# Side-chain changes in a minibinder against a pyridoxamine 5'-phosphate oxidase family protein

The target is a pyridoxamine 5'-phosphate oxidase family protein from Eubacteriales, possibly a single domain of it.

Target sequence: MKEDIIKKAEAIIQQNTVHSGPEGSIPYCVLALMDKNGGPTASTITPSKAQGIQSISFCTGLGSTKAKRVFDCSKASVCFNTGGDYNITLTGWMEVSTAPDIRHEMWYSGMGDHFHGPDDPGYCVLIFHTTGYNLWIDCQEAAGELKVVKANDSAAQTG

Starting binder sequence: SSPLIQFLAHQLLGVDVNILNEADAQELMDLITEYAQRIYEALQRGDREEAKRLARELDRRDEEIIERAQ

The two are predicted to dock like this:
């Protein structure tokens, strides 16, 4: 059933975040962003926290290549595919946040080697908002849309 | 440093400083730190167009350092 597959995806995503995953490992997923010429790029990134399949937050620097790409084009996709017979593709959009409460919540140990704490002005959170999903887990597929967070409504998300 | 620490640095900083000599790597990191501060200040005042402009300018200046070093 579609809802059961979504719940499996949520569990896999949670296991692959710093705050909810196994201690002692650095989880990662693949993040796809558009470069300044409209070309697709794909690279690894460490998820900090996720809310179901609805949103995923990543910690990075404001001067990073990923932050620069998000400033230029908010379209994004996230893929989880680690060591198993599943594929989780989420499509949507991303925003850059410097809000203090968000930066404190998403902060994790080990970041202190590169930033002076969650109030460091060089530190930001990239927040991915899912609008569509395509899940393949346990040889079952579920696909659909999440209509709550469309790009045209993103102005309320930046406040 | 350990491979784990190097992986985190790459994920958090988003630049590959390992292909540069020490002076060029320091110049690049100083530039990123300056622009990150300016981008942060622009976002704090709600000036998202200035943040975008600064990010594009940083990208151009990063490329100049990388090209010169090669």

All structures and binding outcomes here are computed predictions of the interface, and none has been tested by experiment.

## Round 1: L12R

The starting design is the first running best. Its L12, in the loop after helix 1, packs against target C59, M111, H114 and F115, while its backbone hydrogen-bonds to T60 and G61. The prediction for L12R is that it greatly reduces binding. No reliable pose emerges, perhaps because a long, charged side chain suits this largely nonpolar pocket poorly.

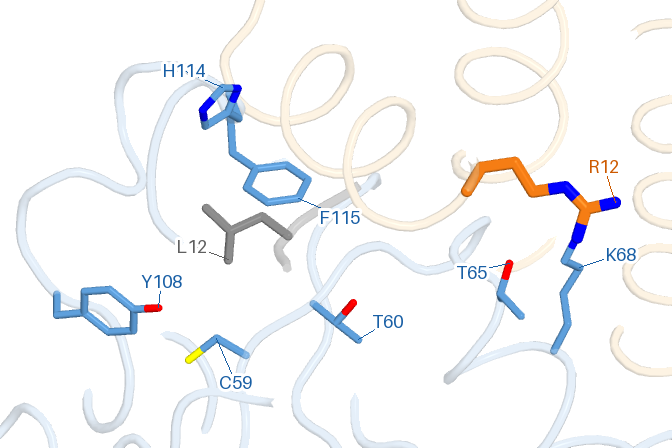
L12R laid onto the earlier pose near target C59, H114 and F115, with the old side chain gray, the new one orange and target residues blue. Only one of the repeated predictions is pictured each time, with dashes for its possible hydrogen bonds; the discussion ignores those that don't recur across predictions.

## Round 2: L43M and A55E

Binder L43 in helix 2 and A55 in helix 3 both rest on target F71, and A55 also touches K68. The computed verdict on L43M with A55E is strongly destabilizing for binding. The complex has no dependable pose. Glutamate may crowd a space that alanine fills, although the methionine could also be responsible.

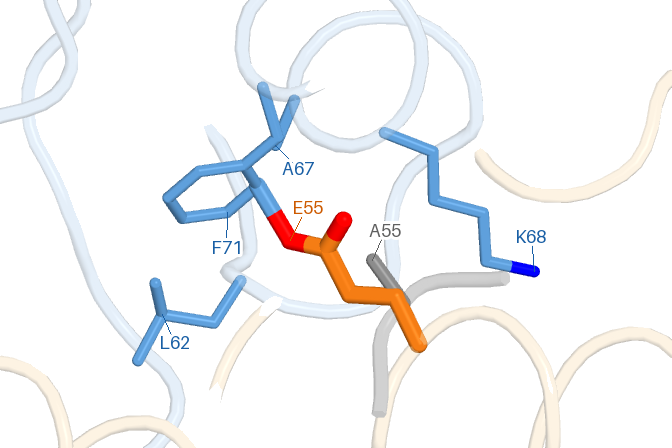
A55E beside target L62, K68 and F71.

## Round 3: L8I and A55L

In helix 1, binder L8 packs on target I26, while A55 lies against K68 and F71. Predicted affinity after L8I and A55L is much reduced, and the binder's placement becomes uncertain. Leucine adds no charge, so if position 55 is the cause, size is the likelier problem.

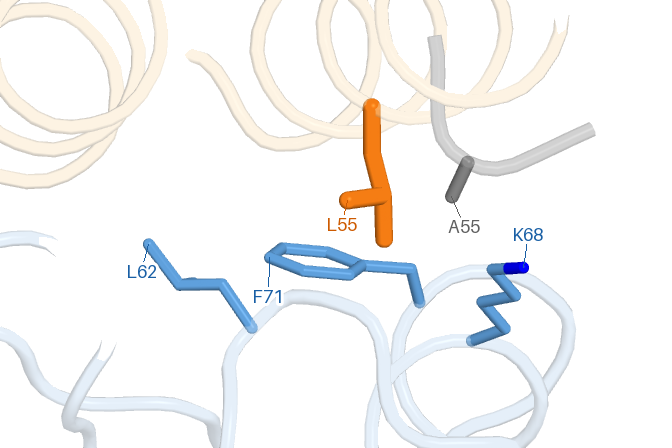
A55L with target L62, K68 and F71.

## Round 4: A51E and L58Y

Both positions belong to binder helix 3, where A51 contacts target F71 and L58 contacts G63 and K68. If the binder acquires A51E and L58Y, the complex is expected to be far less stable. No convincing arrangement is found. Either a carboxylate against F71 or a bulky ring against G63 might disturb the fit.

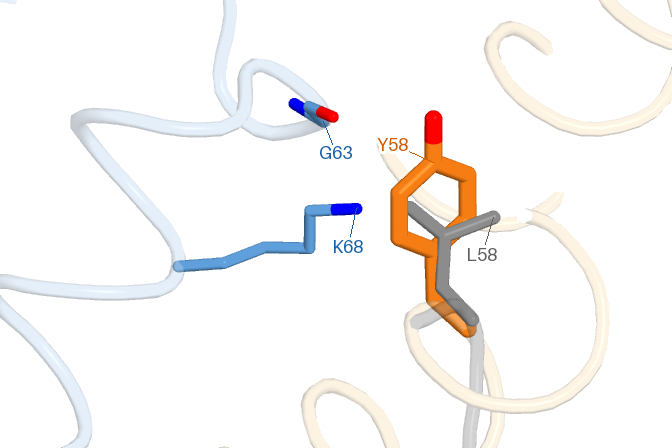
L58Y laid onto the earlier pose beside target G63 and K68.

## Round 5: K52R and D62S

On helix 3, binder K52 packs against target F71 and D72, and D62 forms a salt bridge with K68. K52R and D62S together are predicted to reduce binding sharply, leaving no trustworthy pose. Arginine keeps the positive charge whereas serine cannot keep the salt bridge, which makes D62S the more plausible cause, though it is not tested alone.

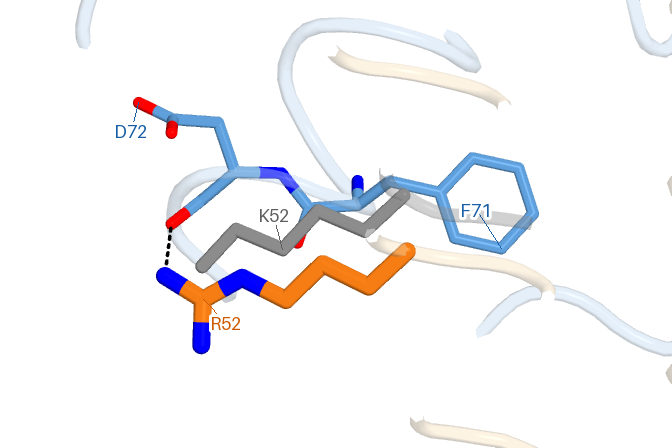
K52R next to target F71 and D72.

## Round 6: R48Y

Binder R48, in helix 3, only grazes target V96. The modelled verdict on R48Y is roughly neutral for binding. The tyrosine packs on target T158, near the chain's end, while binder L12 loses contact with F115. A peripheral contact of this kind may be worth little.

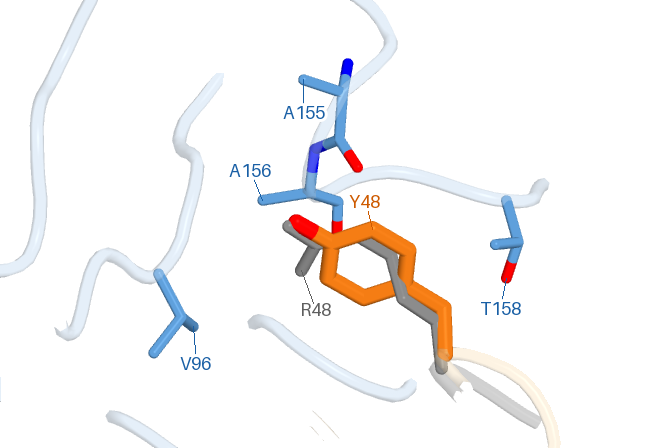
R48Y among target V96, A155, A156 and T158.

## Round 7: R48D and A55K

Binder R48 has only its slight contact with target V96, whereas A55 sits on K68 and F71. After R48D and A55K, predicted affinity falls steeply and the pose is unresolved. Acidic, nonpolar and basic replacements for A55 have now all accompanied losses, suggesting a shortage of room, although each came with another change.

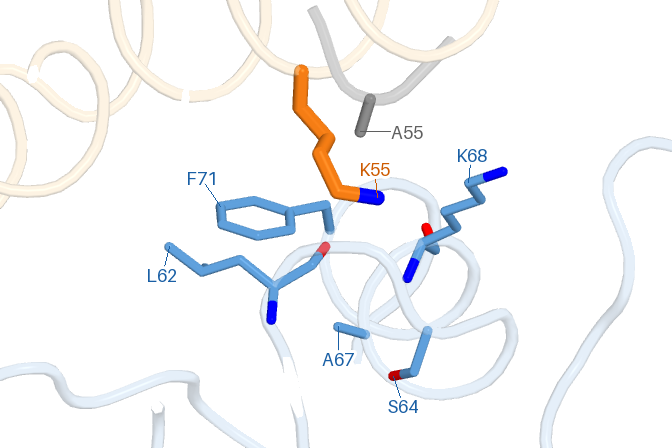
A55K surrounded by target L62, S64, K68 and F71.

## Round 8: L12V and A55V

Binder L12 fills the pocket around target C59 and F115, and A55 meets K68 and F71. With L12V and A55V, the complex is expected to be less stable, and it has no well-defined pose. Valine may be too short for the first site and too wide for the second, but the effects cannot be separated.

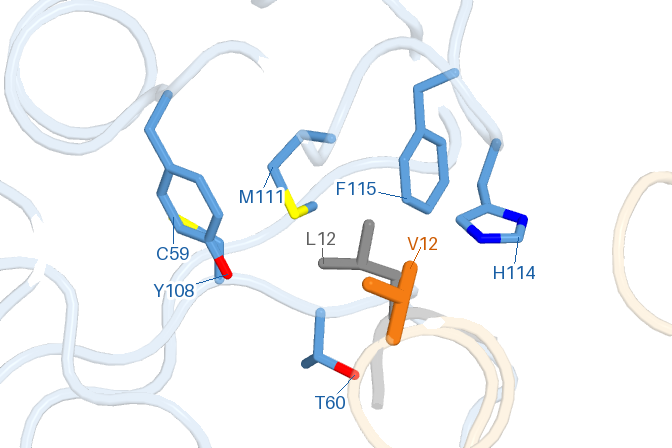
L12V near target C59, M111, H114 and F115.

## Round 9: A23E and R48Y

Binder A23, in helix 2, has no lasting contact with the target, and R48 brushes V96. A23E with R48Y is predicted to do little to binding. E23 stays out of the interface, while Y48 packs on target F71 and A155. Binder I5, L8 and L12 gain packing on target D113, G110 and T60 respectively, but the loop loses backbone hydrogen bonds to G61 and T65. Gains and losses may cancel, and the starting design remains the running best.

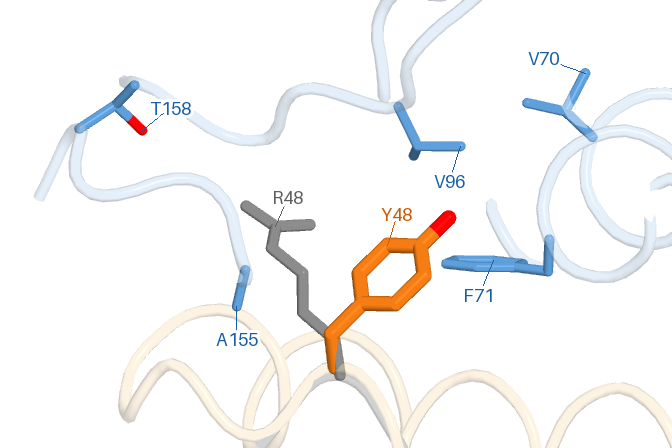
R48Y with target F71, V96 and A155.

## Round 10: I39T and Y40D

In helix 2, binder I39 packs on target L62 and F71. Its neighbor Y40 packs on L62, T98 and P121 and hydrogen-bonds to R103. The computed verdict on I39T with Y40D is destabilizing for binding, with no reliable pose. Both replacements are smaller and more polar, so they probably cover this nonpolar surface less well.

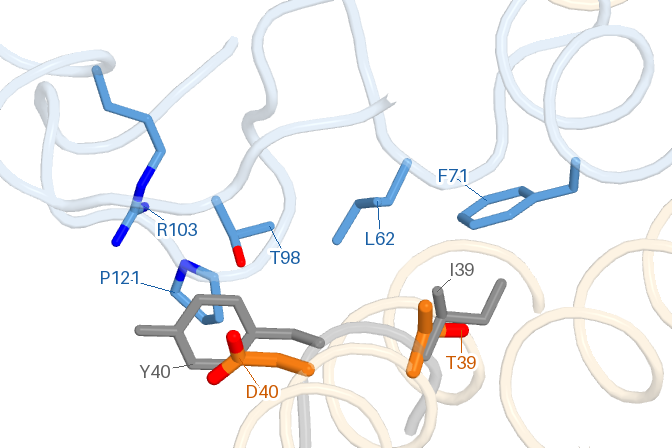
I39T and Y40D laid onto the earlier pose near target L62, F71, R103 and P121.

## Round 11: L12I and L58F

Binder L12 occupies the pocket lined by target C59 and M111, and L58 lies on G63 and K68. Predicted affinity after L12I and L58F is greatly reduced, and the binder finds no settled position. Both changes preserve hydrophobicity, which suggests that shape matters at one or both sites.

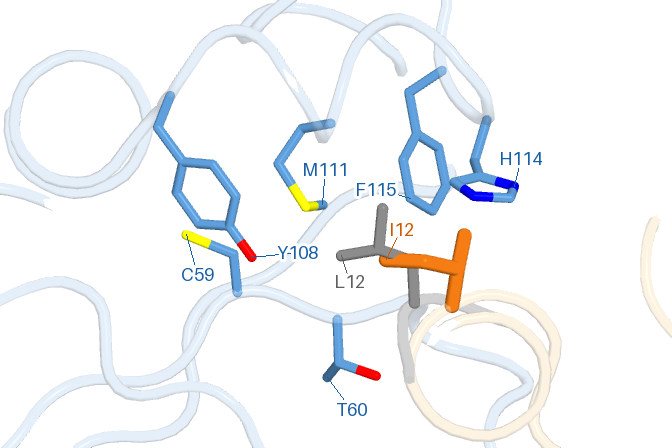
L12I beside target C59, M111, H114 and F115.

## Round 12: I39M

Binder I39 bridges target L62 and F71 from helix 2. If the binder acquires I39M, the complex is expected to be far more stable, and this variant becomes the running best. Methionine touches the same residues, but the pose shifts. Binder F7 and Q11 now pack on target H114, and L12 on S64, while hydrogen bonds from Q11 to T44 and from L12 to T60 disappear. The flexible, unbranched side chain may let the binder seat better, though the contacts alone do not explain so large a gain.

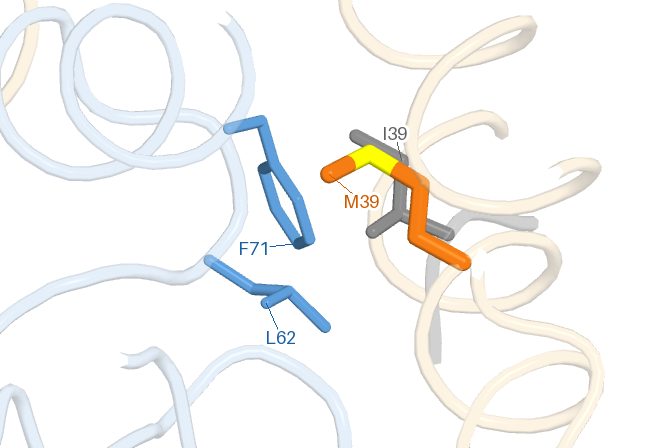
I39M against target L62 and F71.

## Round 13: Q11M and R48Y

In the running best, binder Q11 in helix 1 packs on target H114, and R48 lightly touches F71, V96 and A156. Q11M with R48Y is predicted to enhance binding greatly, and both are carried forward.

M11 packs on target G61, G63 and S64 and makes a backbone hydrogen bond with T65, a role that L12 gives up. Y48 packs on F71 and V96 and hydrogen-bonds to the V96 backbone. Binder H10 replaces F7 against H114, and L13 gains packing on T65 and K66. R48Y was neutral earlier, but it forms different contacts here, so either change may contribute.

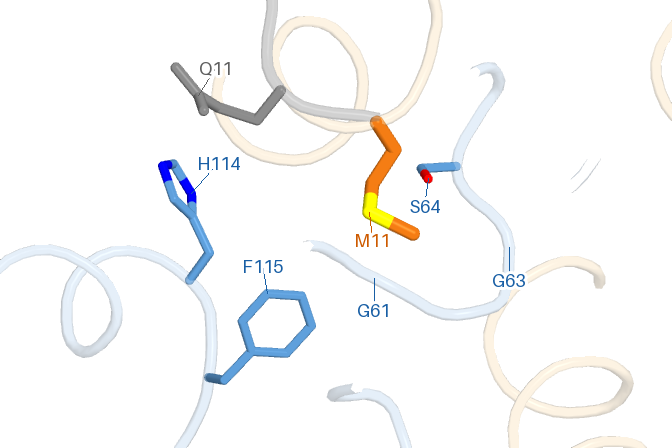
Q11M near target G61, G63, S64 and H114.

## Round 14: L12T

Binder L12 now makes only glancing contact with target T65 and K68. The modelled verdict on L12T is strongly destabilizing for binding. Threonine just reaches S64 and H114, while binder H10 loses its packing on H114 and M11 loses G61 and G63. Leucine may therefore help hold the neighboring residues in place even when it touches little of the target itself.

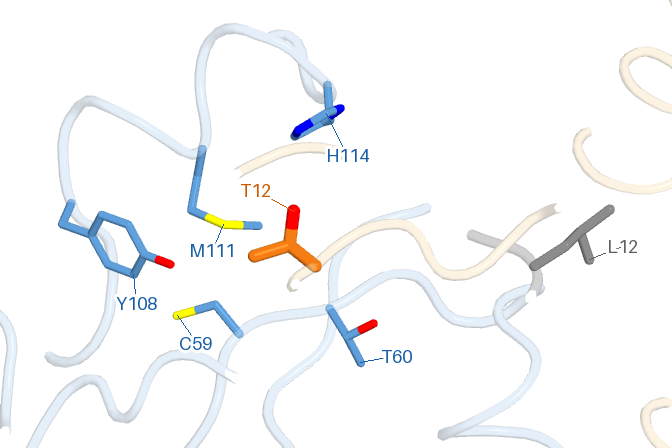
L12T near target C59, M111 and H114, with the old binder laid onto the new pose.

## Round 15: L13E and K52R

Binder loop residue L13 packs on target T65 and K66, with a backbone hydrogen bond to T65, and K52 packs on F71. Predicted affinity after L13E and K52R is improved, making this the running best. E13 keeps the leucine's contacts and adds salt bridges to target K66 and R69. R52 adds a hydrogen bond to the F71 backbone, and binder R56 gains one to the D72 backbone. Both changes plausibly help, and the tolerance of R52 here adds to the suspicion on D62S in round 5.

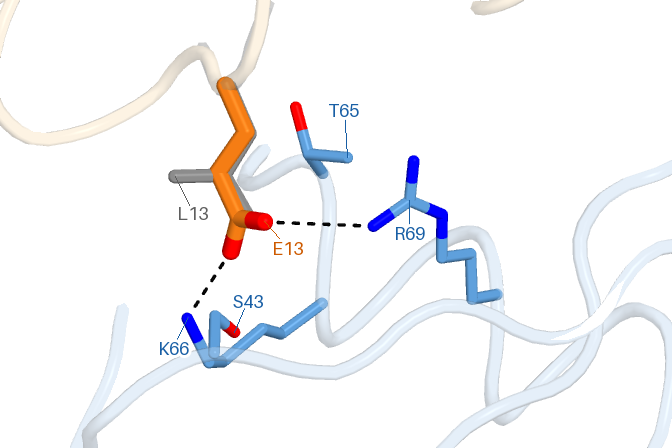
L13E with target T65, K66 and R69.

## Round 16: D59A and E63L

On helix 3, binder D59 forms salt bridges with target K36 and K68 and packs on K68, while E63 pairs with K36. With D59A and E63L, the complex is expected to be about as stable as before, so the running best stands. A59 scarcely reaches K68, L63 makes no persistent contact, and binder I32 gains packing on target G63. The lost salt bridges may contribute little, as is common for charge pairs exposed to water.

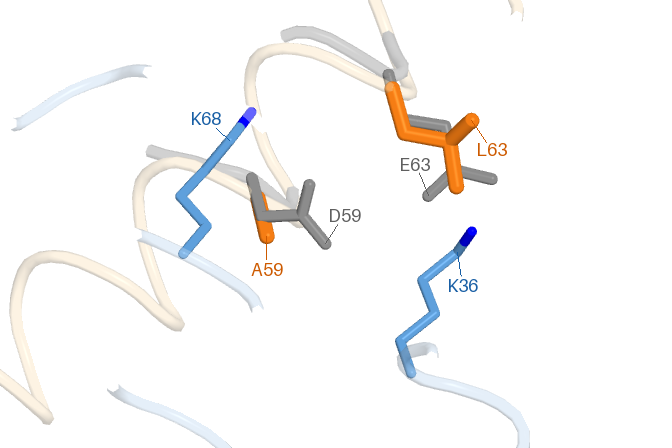
D59A and E63L beside target K36 and K68.

## Round 17: E13N and D59L

Binder E13 pairs with target K66 and R69, and D59 with K36 and K68. E13N with D59L is predicted to reduce binding, and neither is kept. N13 retains its T65 contacts and hydrogen-bonds to K66, and L59 packs on K68, but their salt bridges are gone. New packing by binder I32, Y40 and R56 does not compensate. Since round 16 tolerated losing the charge at 59, position 13 is the likelier cause, although leucine could bring a cost of its own.

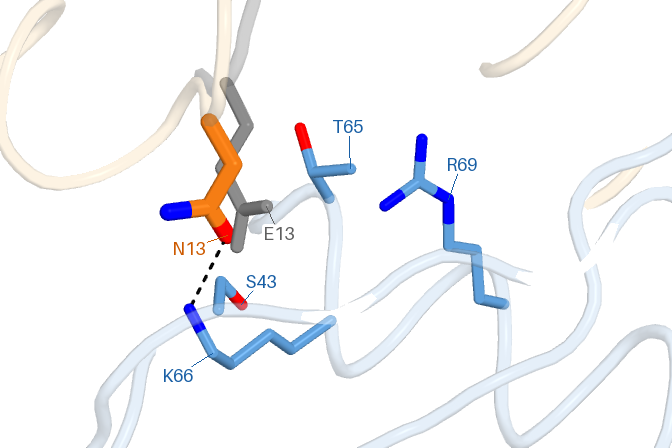
E13N near target T65, K66 and R69.

## Round 18: D59E

Binder D59 sits between target K36 and K68, forming salt bridges with both. The computed verdict on D59E is about neutral for binding, and the running best is unchanged. Glutamate keeps the bridge to K68 and only packs on K36, consistent with a fairly tolerant position.

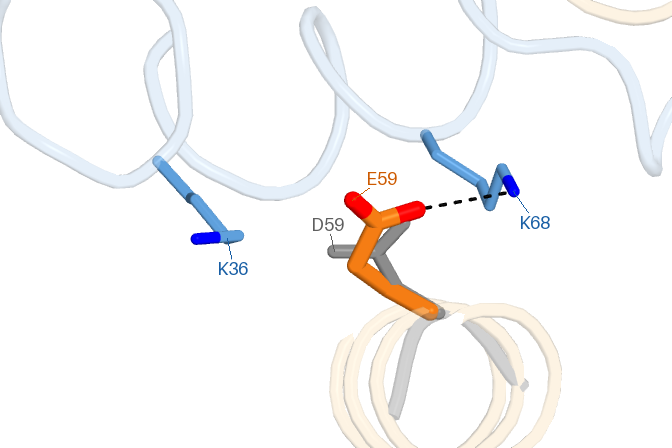
D59E with target K36 and K68.

## The final design

The best design overall comes from round 15 and carries Q11M, L13E, I39M, R48Y and K52R. Its interface is modelled with confidence, and it is predicted to bind far better than the starting design.

Final binder sequence: SSPLIQFLAHMLEGVDVNILNEADAQELMDLITEYAQRMYEALQRGDYEEARRLARELDRRDEEIIERAQ

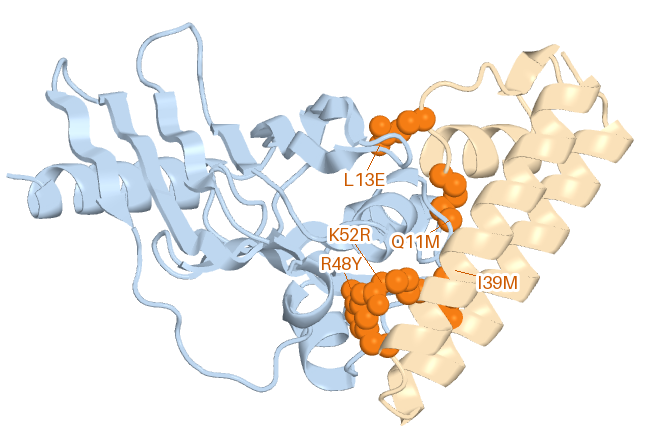
The final complex, with the target pale blue, the binder pale orange and the side chains that differ from the start as orange spheres.

## What the target wants from a binder

The predictions favor close, largely nonpolar packing around target F71, supplied by binder M39, L43, Y48, A51, R52 and A55. Methionine at 39 has the clearest support, since it was introduced alone. Binder Y40 and Q44 extend the interface with hydrogen bonds to target R103 and T98, and L58 covers G63 and K68.

Along target G61 to R69, the favored arrangement is methionine at binder position 11, leucine at 12 and glutamate at 13, facing K66 and R69, with H10 against target H114. Binder D62 appears worth keeping opposite K68, whereas the charges at 59 and 63 seem dispensable.

The predictions argue most directly against replacing L12. With less certainty, because these changes came in pairs, they also disfavor larger residues at 55, a charge at 51, aromatic rings at 58, small polar residues at 39 and 40, and loss of the negative charge at 13 or 62.